Reshaping a nanobody interface against a putative monooxygenase

The target is a putative monooxygenase from Streptomycetaceae. Its site for the binder consists mainly of a helical stretch and a neighbouring strand.

Target sequence: MSEVTVVGRVVAKAGKEAELAQLLQAVIEPTRNEEGSLHYSIQQSIETPEEFIAIERWRHTEDLQRHFRSAHSQHLAAAVESLLAEPIKITTYRELTCGESPHEGDR

The starting design is a 119-residue nanobody: EVQLVESGGGVVQPGGSLRLSCAASGFTFSENFMYWYRQAAGIERELIASISDGSDTVYVDSVKGRFTISRDNSENTMYLQMNSLRAEDTGLYYCATPQITDGYRRAVWGQGTLVTVSS

Folding the sequences together gives this model.
């Protein structure tokens, strides 16, 4: 059972940044309420304001797959289509941790 | 491969009716929300109706009461019944569903079916 980290990259067409932001903001609360949602936030790039990312953590891959089938996720994907300069890119990651164990001479 | 094929478009007079079909293949149709869009000349595509995996429906105001979206999961087909058609309903009608392939989430579209409402 491994947590999965997701970065969802969303890029607005010129002039559509505010409209895209509103749609992205609308899914934050429903997504945070899903079973297995450990973190969900939307970030807008400071340097390139048309670019947004969703930073996500899910308890298991199964929870992420269920999220993609949810009403709010499917409605978002459909609603943003005309606003995007490029398709939503979904990239998954495994967290690299530093081992934490009480141990003499631990290095 | 995910494919959507629209059919049923044609030329009708104002006040007339048409029934569009969207045949789907290559994915689990019954688990997906399905969407109808239309595109008039010179305008971006607009969402007009959606139907959930549980057959709950949502419509934009301009078509509410005139259009009815439905689905038949045994036939992998979605429908749009269009009644009381108006000149402003003229356009290319697409069905769509979001899909994830190769790490991208994007709508899959059909080729569209043309609806022309003219006297």
């Amino acid at each position: 059972m491994s947590e999965v980290t997701v970065v969802g990259r969303v890029v607005a067409k010129a002039g559509k940044e505010a409209e895209l932001a509103q749609l992205l903001q609308a899914v934050i609360e429903p997504t945070r309420n899903e079973e297995g949602s450990l973190h969900y936030s939307i970030q807008q790039s400071i340097e390139t304001p048309e670019e947004f990312i969703a930073i996500e953590r899910w308890r298991h891959t199964e929870d992420l797959q269920r999220h993609f089938r949810s009403a709010h996720s499917q409605h978002l994907a459909a609603a943003v289509e005309s606003l995007l300069a490029e398709p939503i890119k979904i990239t998954t990651y495994r967290e690299l941790t530093c081992g934490e164990s009480p141990h003499e001479g631990d290095r | 491969e995910v494919q959507l094929v629209e059919s049923g478009g044609g030329v009708v007079q104002p006040g007339g009716s048409l029934r569009l079909s969207c045949a789907a293949s290559g994915f689990t149709f019954s688990e997906n929300f399905m969407y109808w869009y239309r595109q008039a000349a010179g305008i971006e595509r607009e969402l007009i109706a959606s139907i959930s995996d549980g057959s709950d429906t949502v419509y934009v105001d301009s078509v509410k009461g005139r259009f009815t979206i439905s689905r038949d999961n045994s036939e992998n087909t979605m429908y749009l019944q269009m009644n009381s058609l108006r000149a402003e309903d003229t356009g290319l009608y697409y069905c769509a569903t979001p899909q994830i392939t190769d790490g991208y989430r994007r709508a899959v579209w059909g080729q569209g079916t043309l609806v022309t409402v003219s006297s």

All structures and binding outcomes here are computed predictions, not measurements. Numbering runs sequentially along each chain rather than by an antibody scheme.

At the start, the binder's CDR1 loop lays Phe33 and Tyr35 against the helical stretch. Its CDR3 loop runs beside the strand, with Gly103 and Arg105 forming backbone hydrogen bonds to target Ile90 and Ile88. Each step modifies the current lead, initially this design.

The first step makes the substitutions F33Y and S50V. Phe33 rests on target Ala71, Gln74 and His75, while Ser50 in CDR2 grazes that histidine. Against the target, the variant is predicted to perform on par with the current lead, which is kept. Tyr33 hydrogen-bonds to the backbone of target Arg69 but leaves His75, so gains and losses may cancel.

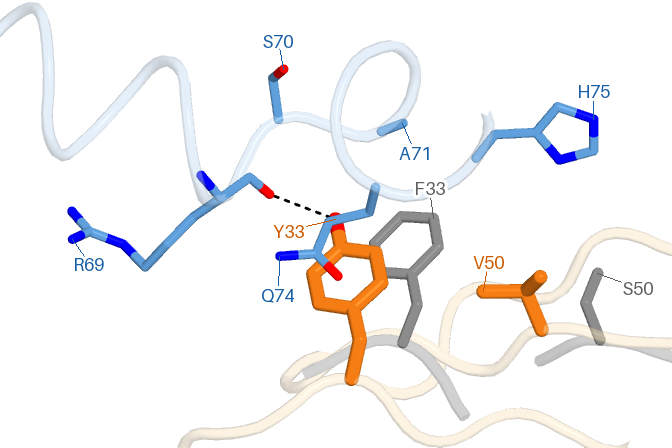
F33Y and S50V near target Arg69, Gln74 and His75, with old side chains gray, new ones orange and target residues blue. Each close-up shows one of several predicted models, with close polar atoms joined by dashes; the text goes by what most predictions agree on, which may be fewer bonds.

Next come Y104Q and R105S. Tyr104 lies on target Pro87 and Lys89, while Arg105 covers target Phe68, Ala77 and Ile88 and hydrogen-bonds to Ser73. Predicted binding worsens sharply. No reliable pose emerges, perhaps because these smaller polar side chains remove much of the loop's packing.

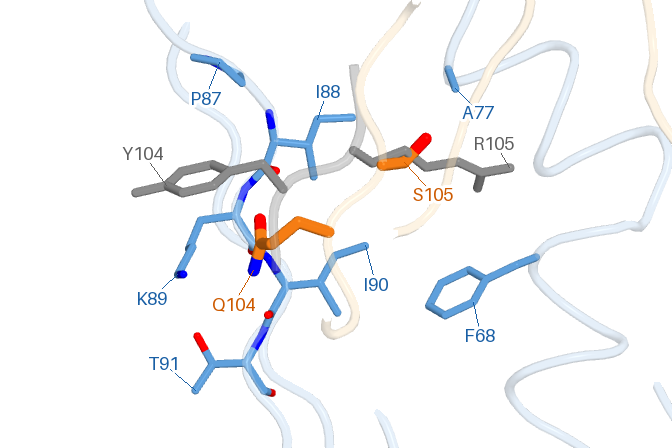
Y104Q and R105S laid onto the earlier pose, near target Phe68, Pro87 and Lys89.

P98V and R105M change that arginine along with Pro98, a CDR3 residue touching target Gln74 and Ala77. Computed binding is essentially unaltered, and the lead stays. Val98 keeps the proline's contacts, and Met105 keeps the arginine's packing and backbone bond, suggesting that the arginine's side-chain hydrogen bonds are dispensable here.

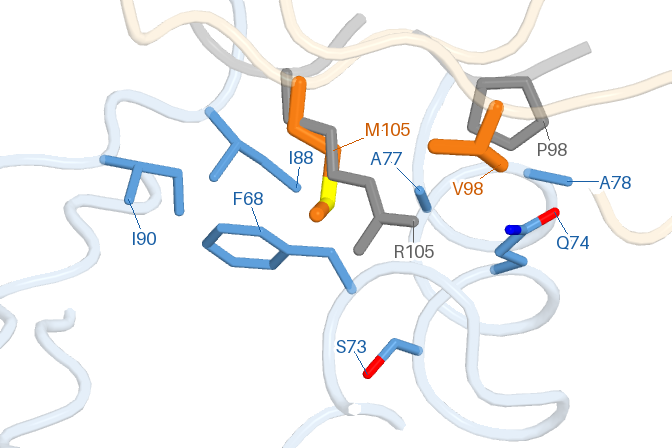
P98V and R105M near target Phe68, Ala77 and Ile88.

The next step pairs F33Y, beside target Ala71 and His75, with R105M, over target Phe68 and Ala77. The variant behaves as a compromised binder in the model. Tyr33 leaves target His75, and Met105 packs against target Ile90 instead of Phe68, Ala77 and Ile88. Each substitution appeared earlier in a neutral pair, so their effects seem to depend on context.

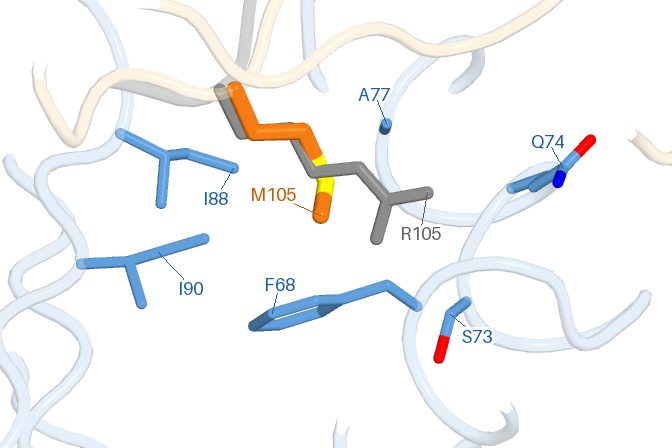
R105M near target Phe68, Ala77 and Ile90.

P98N and Y104G replace the rings lying on target Gln74 and Ala77 and on target Pro87 and Lys89. This variant is predicted to perform worse than the current lead. Both new residues hardly reach the target, the pose shifts, and Gly103 loses its bond to target Ile90. The rings' packing may help hold CDR3 in register.

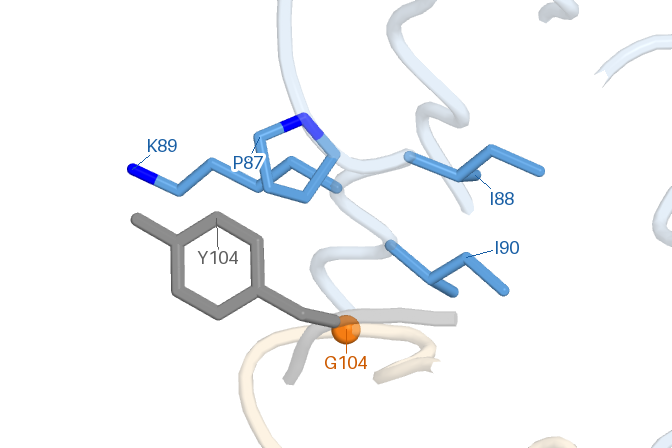
Y104G beside target Pro87, Lys89 and Ile90.

D102N alters a CDR3 residue that only brushes target Lys89, and R105M again replaces the arginine over target Phe68. The modelled consequence is that binding worsens. There is no dependable pose, so contacts cannot explain the loss.

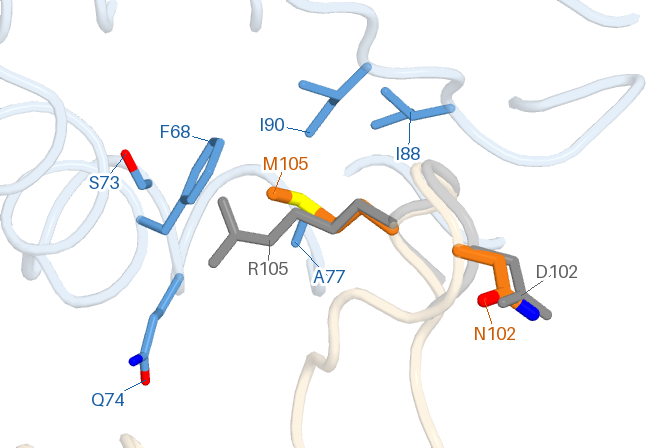
D102N and R105M, with target Phe68, Ala77 and Ile88.

P98L and G103S change the proline on target Gln74 and Ala77 and the glycine bonded to target Ile90. The computation gives about the same binding, and neither is adopted. Leu98 and Ser103 preserve those contacts, suggesting room for a larger aliphatic group at 98 and a small side chain at 103.

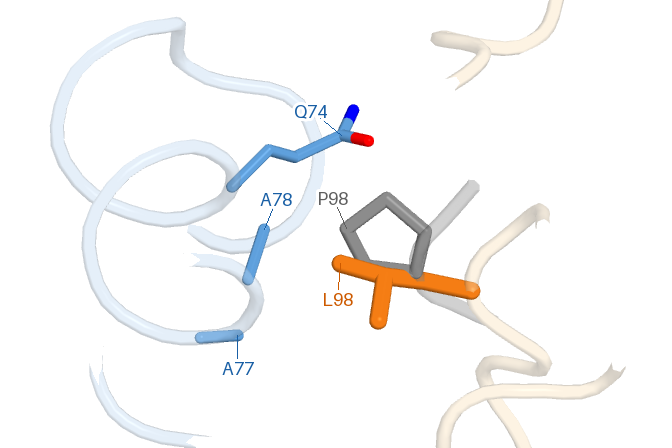
P98L near target Gln74, Ala77 and Ala78.

F33R and G103R put arginine in place of the ring on target Ala71, Gln74 and His75 and the glycine beside target Ile90. The variant is modelled as a severely compromised binder, with no trustworthy pose. Long cationic side chains may be hard to accommodate near target Arg69 and Lys89.

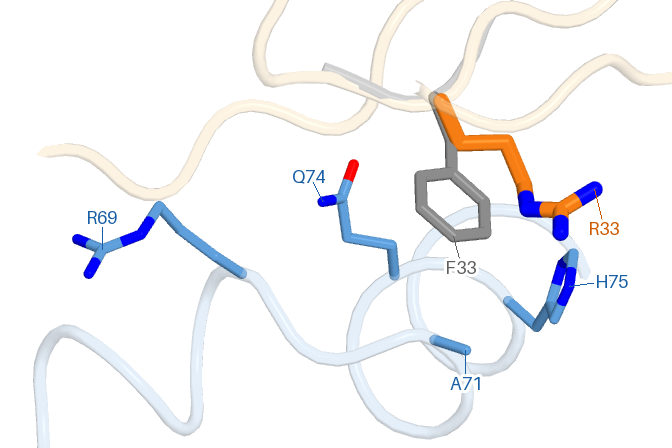
F33R laid onto the earlier pose, near target Arg69, Ala71, Gln74 and His75.

F33H with G103R revisits the same contacts, now with a polar ring at 33. Against the target, this variant is expected to perform far worse than the current lead. Its pose is again unresolved. The shared Arg103 is a plausible cause, though it is never tested alone.

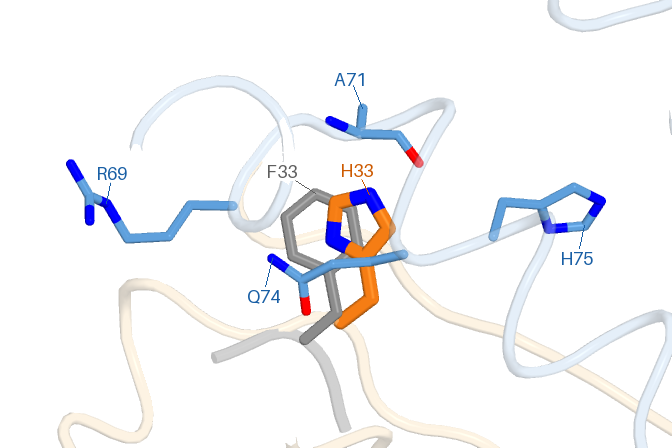
F33H near target Ala71, Gln74 and His75.

G103M and Y104D alter the neighbours that meet target Ile90, Pro87 and Lys89. Predicted binding deteriorates greatly, and the complex cannot be placed with confidence. Added bulk at 103 and a short acid in place of the ring at 104 may together disturb pairing with the strand.

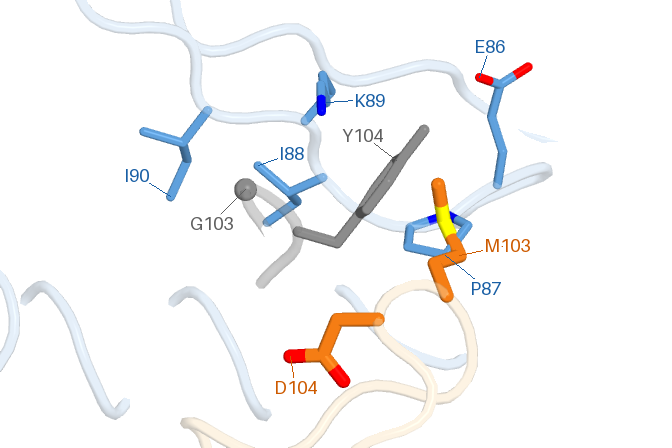
G103M and Y104D laid onto the earlier pose, near target Glu86, Pro87 and Lys89.

F33Q and P98E replace two nonpolar residues that both touch target Gln74. Weaker binding is computed for the pair. Gln33 retains only that contact, while Glu98 merely skims target Ala77 and Ala78. The methyl groups of these alanines probably make poor partners for a carboxylate.

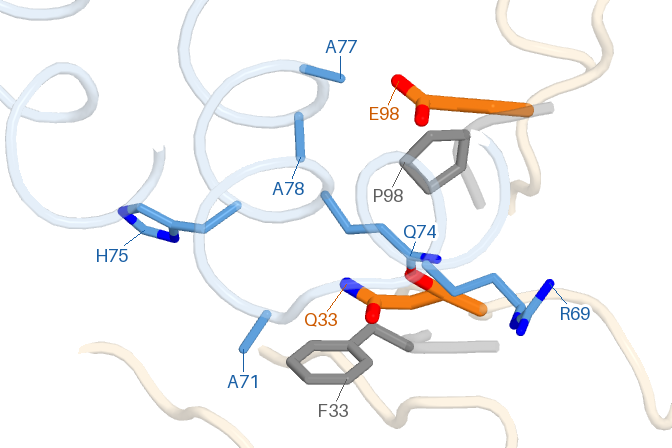
F33Q and P98E near target Ala71, Gln74, Ala77 and Ala78.

Y35L and R105Y follow. Tyr35 hydrogen-bonds to target His75 and the Gln74 backbone and touches Ala78, while Arg105 spans helix and strand. The variant behaves in prediction as a much poorer binder, without a credible pose. Leucine cannot supply the hydroxyl's hydrogen bonds, and a rigid ring may fit badly at 105; either could be responsible.

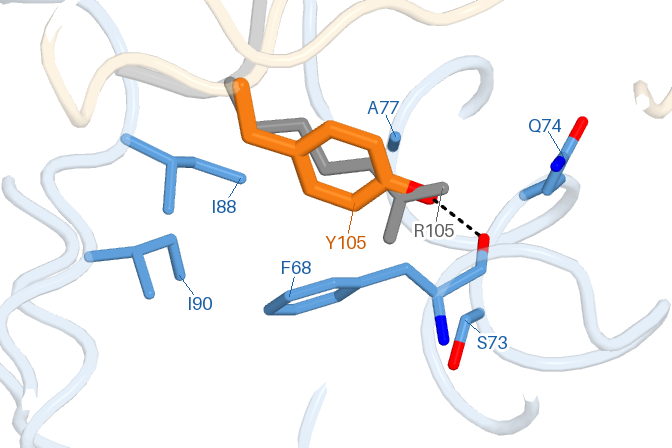
R105Y near target Phe68, Ser73 and Ile88.

P98I and R105M change two residues that converge on target Ala77. The variant is predicted to perform better than the current lead and takes its place. Ile98 lies on target Ala77 and Ala78, and Met105 on target Phe68, Ala77, Ile88 and Ile90. Elsewhere in the binder, Glu44 gains a salt bridge to target Lys13, Leu47 reaches target Ala78, and Tyr35 trades its hydrogen bond to target His75 for one to Gln74.

This design differs from the neutral P98V and R105M variant only at 98, so isoleucine makes the difference in that setting. Its extra carbon may fill the nonpolar patch more completely.

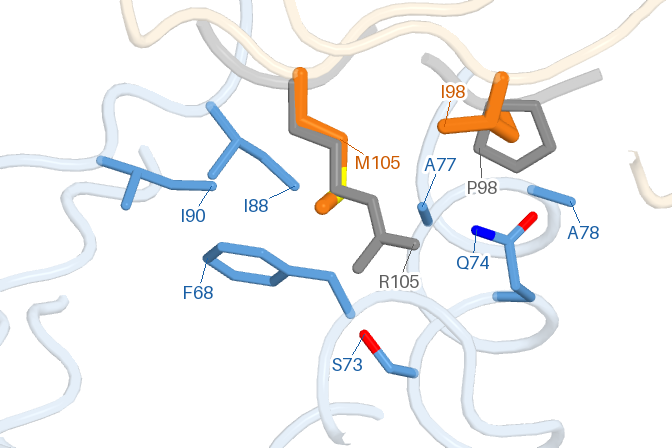
P98I and R105M near target Phe68, Ala77, Ala78 and Ile90.

On this lead, F33L and G103M replace the ring on target Ala71 and Gln74 and the glycine bonded to target Ile90. Modelled binding worsens. Those contacts survive, but hydrogen bonds from Tyr35 to target Gln74 and from the Asp102 backbone to target Lys89 disappear, and Met105 leaves target Phe68. The cost seems to fall on neighbouring residues.

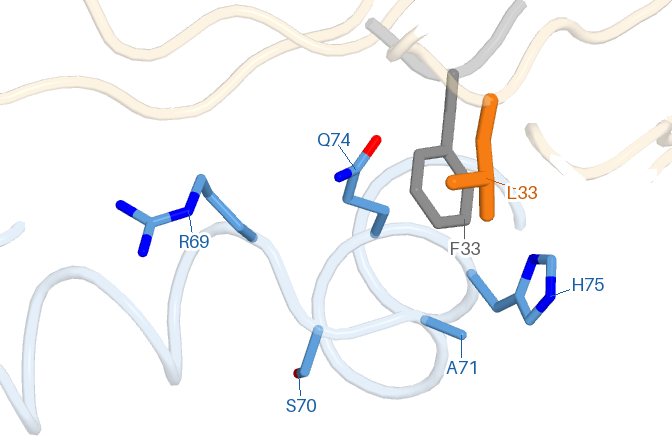
F33L near target Ala71, Gln74 and His75.

S50E and I98N change the serine grazing target His75 and the isoleucine on target Ala77 and Ala78. The computed result is weaker binding. Glu50 and Asn98 hydrogen-bond to target His75 and Gln74, respectively, but the isoleucine's packing is gone and Met105 withdraws from target Ala77 and Ile88. The new polar bonds apparently do not repay the lost nonpolar contact.

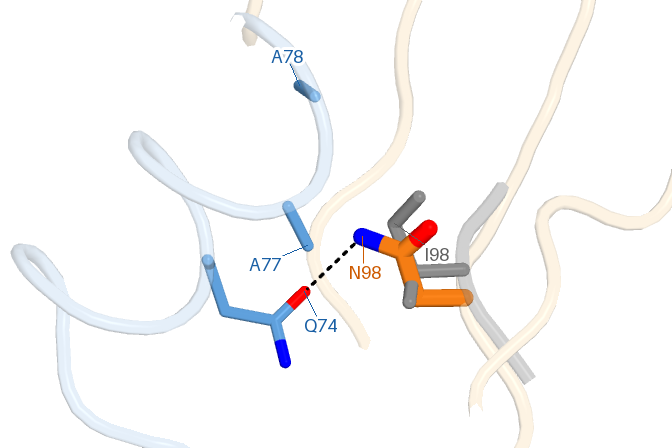
I98N near target Gln74, Ala77 and Ala78.

V58Y and R106Q alter a CDR2 valine that scarcely reaches target His75 and a CDR3 arginine resting on target Pro87. The variant is predicted to be an improved binder and becomes the current lead. Tyr58 now packs against target His75 and Gln106 stays on target Pro87, although Met105 and Ala107 lose packing on target Phe68 and Glu81, respectively. The longer aromatic side chain may help, as may removing a positive charge near target Lys89, but the two are not tested apart.

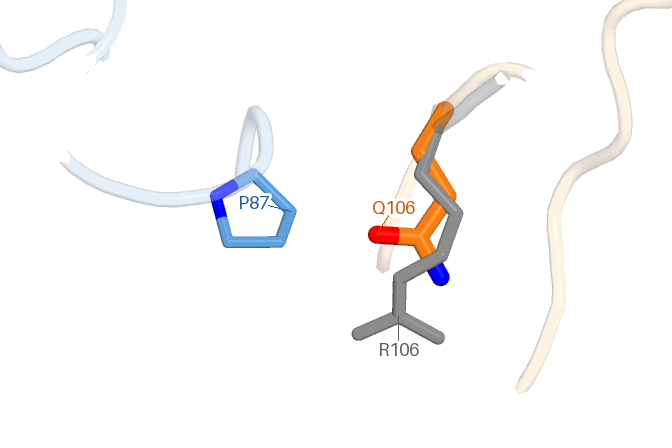
R106Q beside target Pro87.

The best design overall carries V58Y, P98I, R105M and R106Q. It has a confidently modelled interface and is predicted to bind far better than the start.

Final sequence: EVQLVESGGGVVQPGGSLRLSCAASGFTFSENFMYWYRQAAGIERELIASISDGSDTYYVDSVKGRFTISRDNSENTMYLQMNSLRAEDTGLYYCATIQITDGYMQAVWGQGTLVTVSS

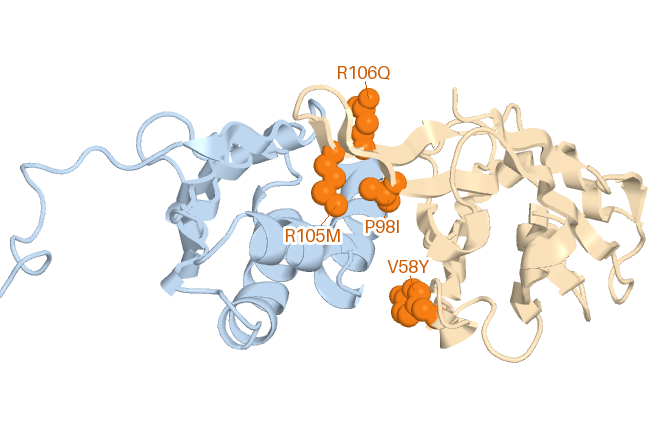
The final complex, with the target pale blue, the binder pale orange and side chains that differ from the start as orange spheres.

Against this target, the predictions favor a binder that covers the helical stretch with nonpolar and aromatic side chains while pairing its CDR3 backbone with the strand. Isoleucine at 98 with methionine at 105 suits the patch around target Ala77 and Ile88, though methionine brings no gain with the other partners tried. The favored design places Phe33, Tyr35 and Tyr58 along target Ala71 to Ala78, and Tyr104 and Gln106 on target Pro87. Ile100 covers target Phe68, and the framework contributes Tyr37 and Leu47 at target Ala78, Glu44 at target Lys13 and Trp109 at target Glu81.

Because substitutions come in pairs, the cautions for individual positions are inferences. The predictions favor keeping binder position 103 small and retaining Phe33, Tyr35 and Tyr104. They disfavor serine or tyrosine at 105 and polar or charged side chains at 98, even where these offer a new hydrogen bond.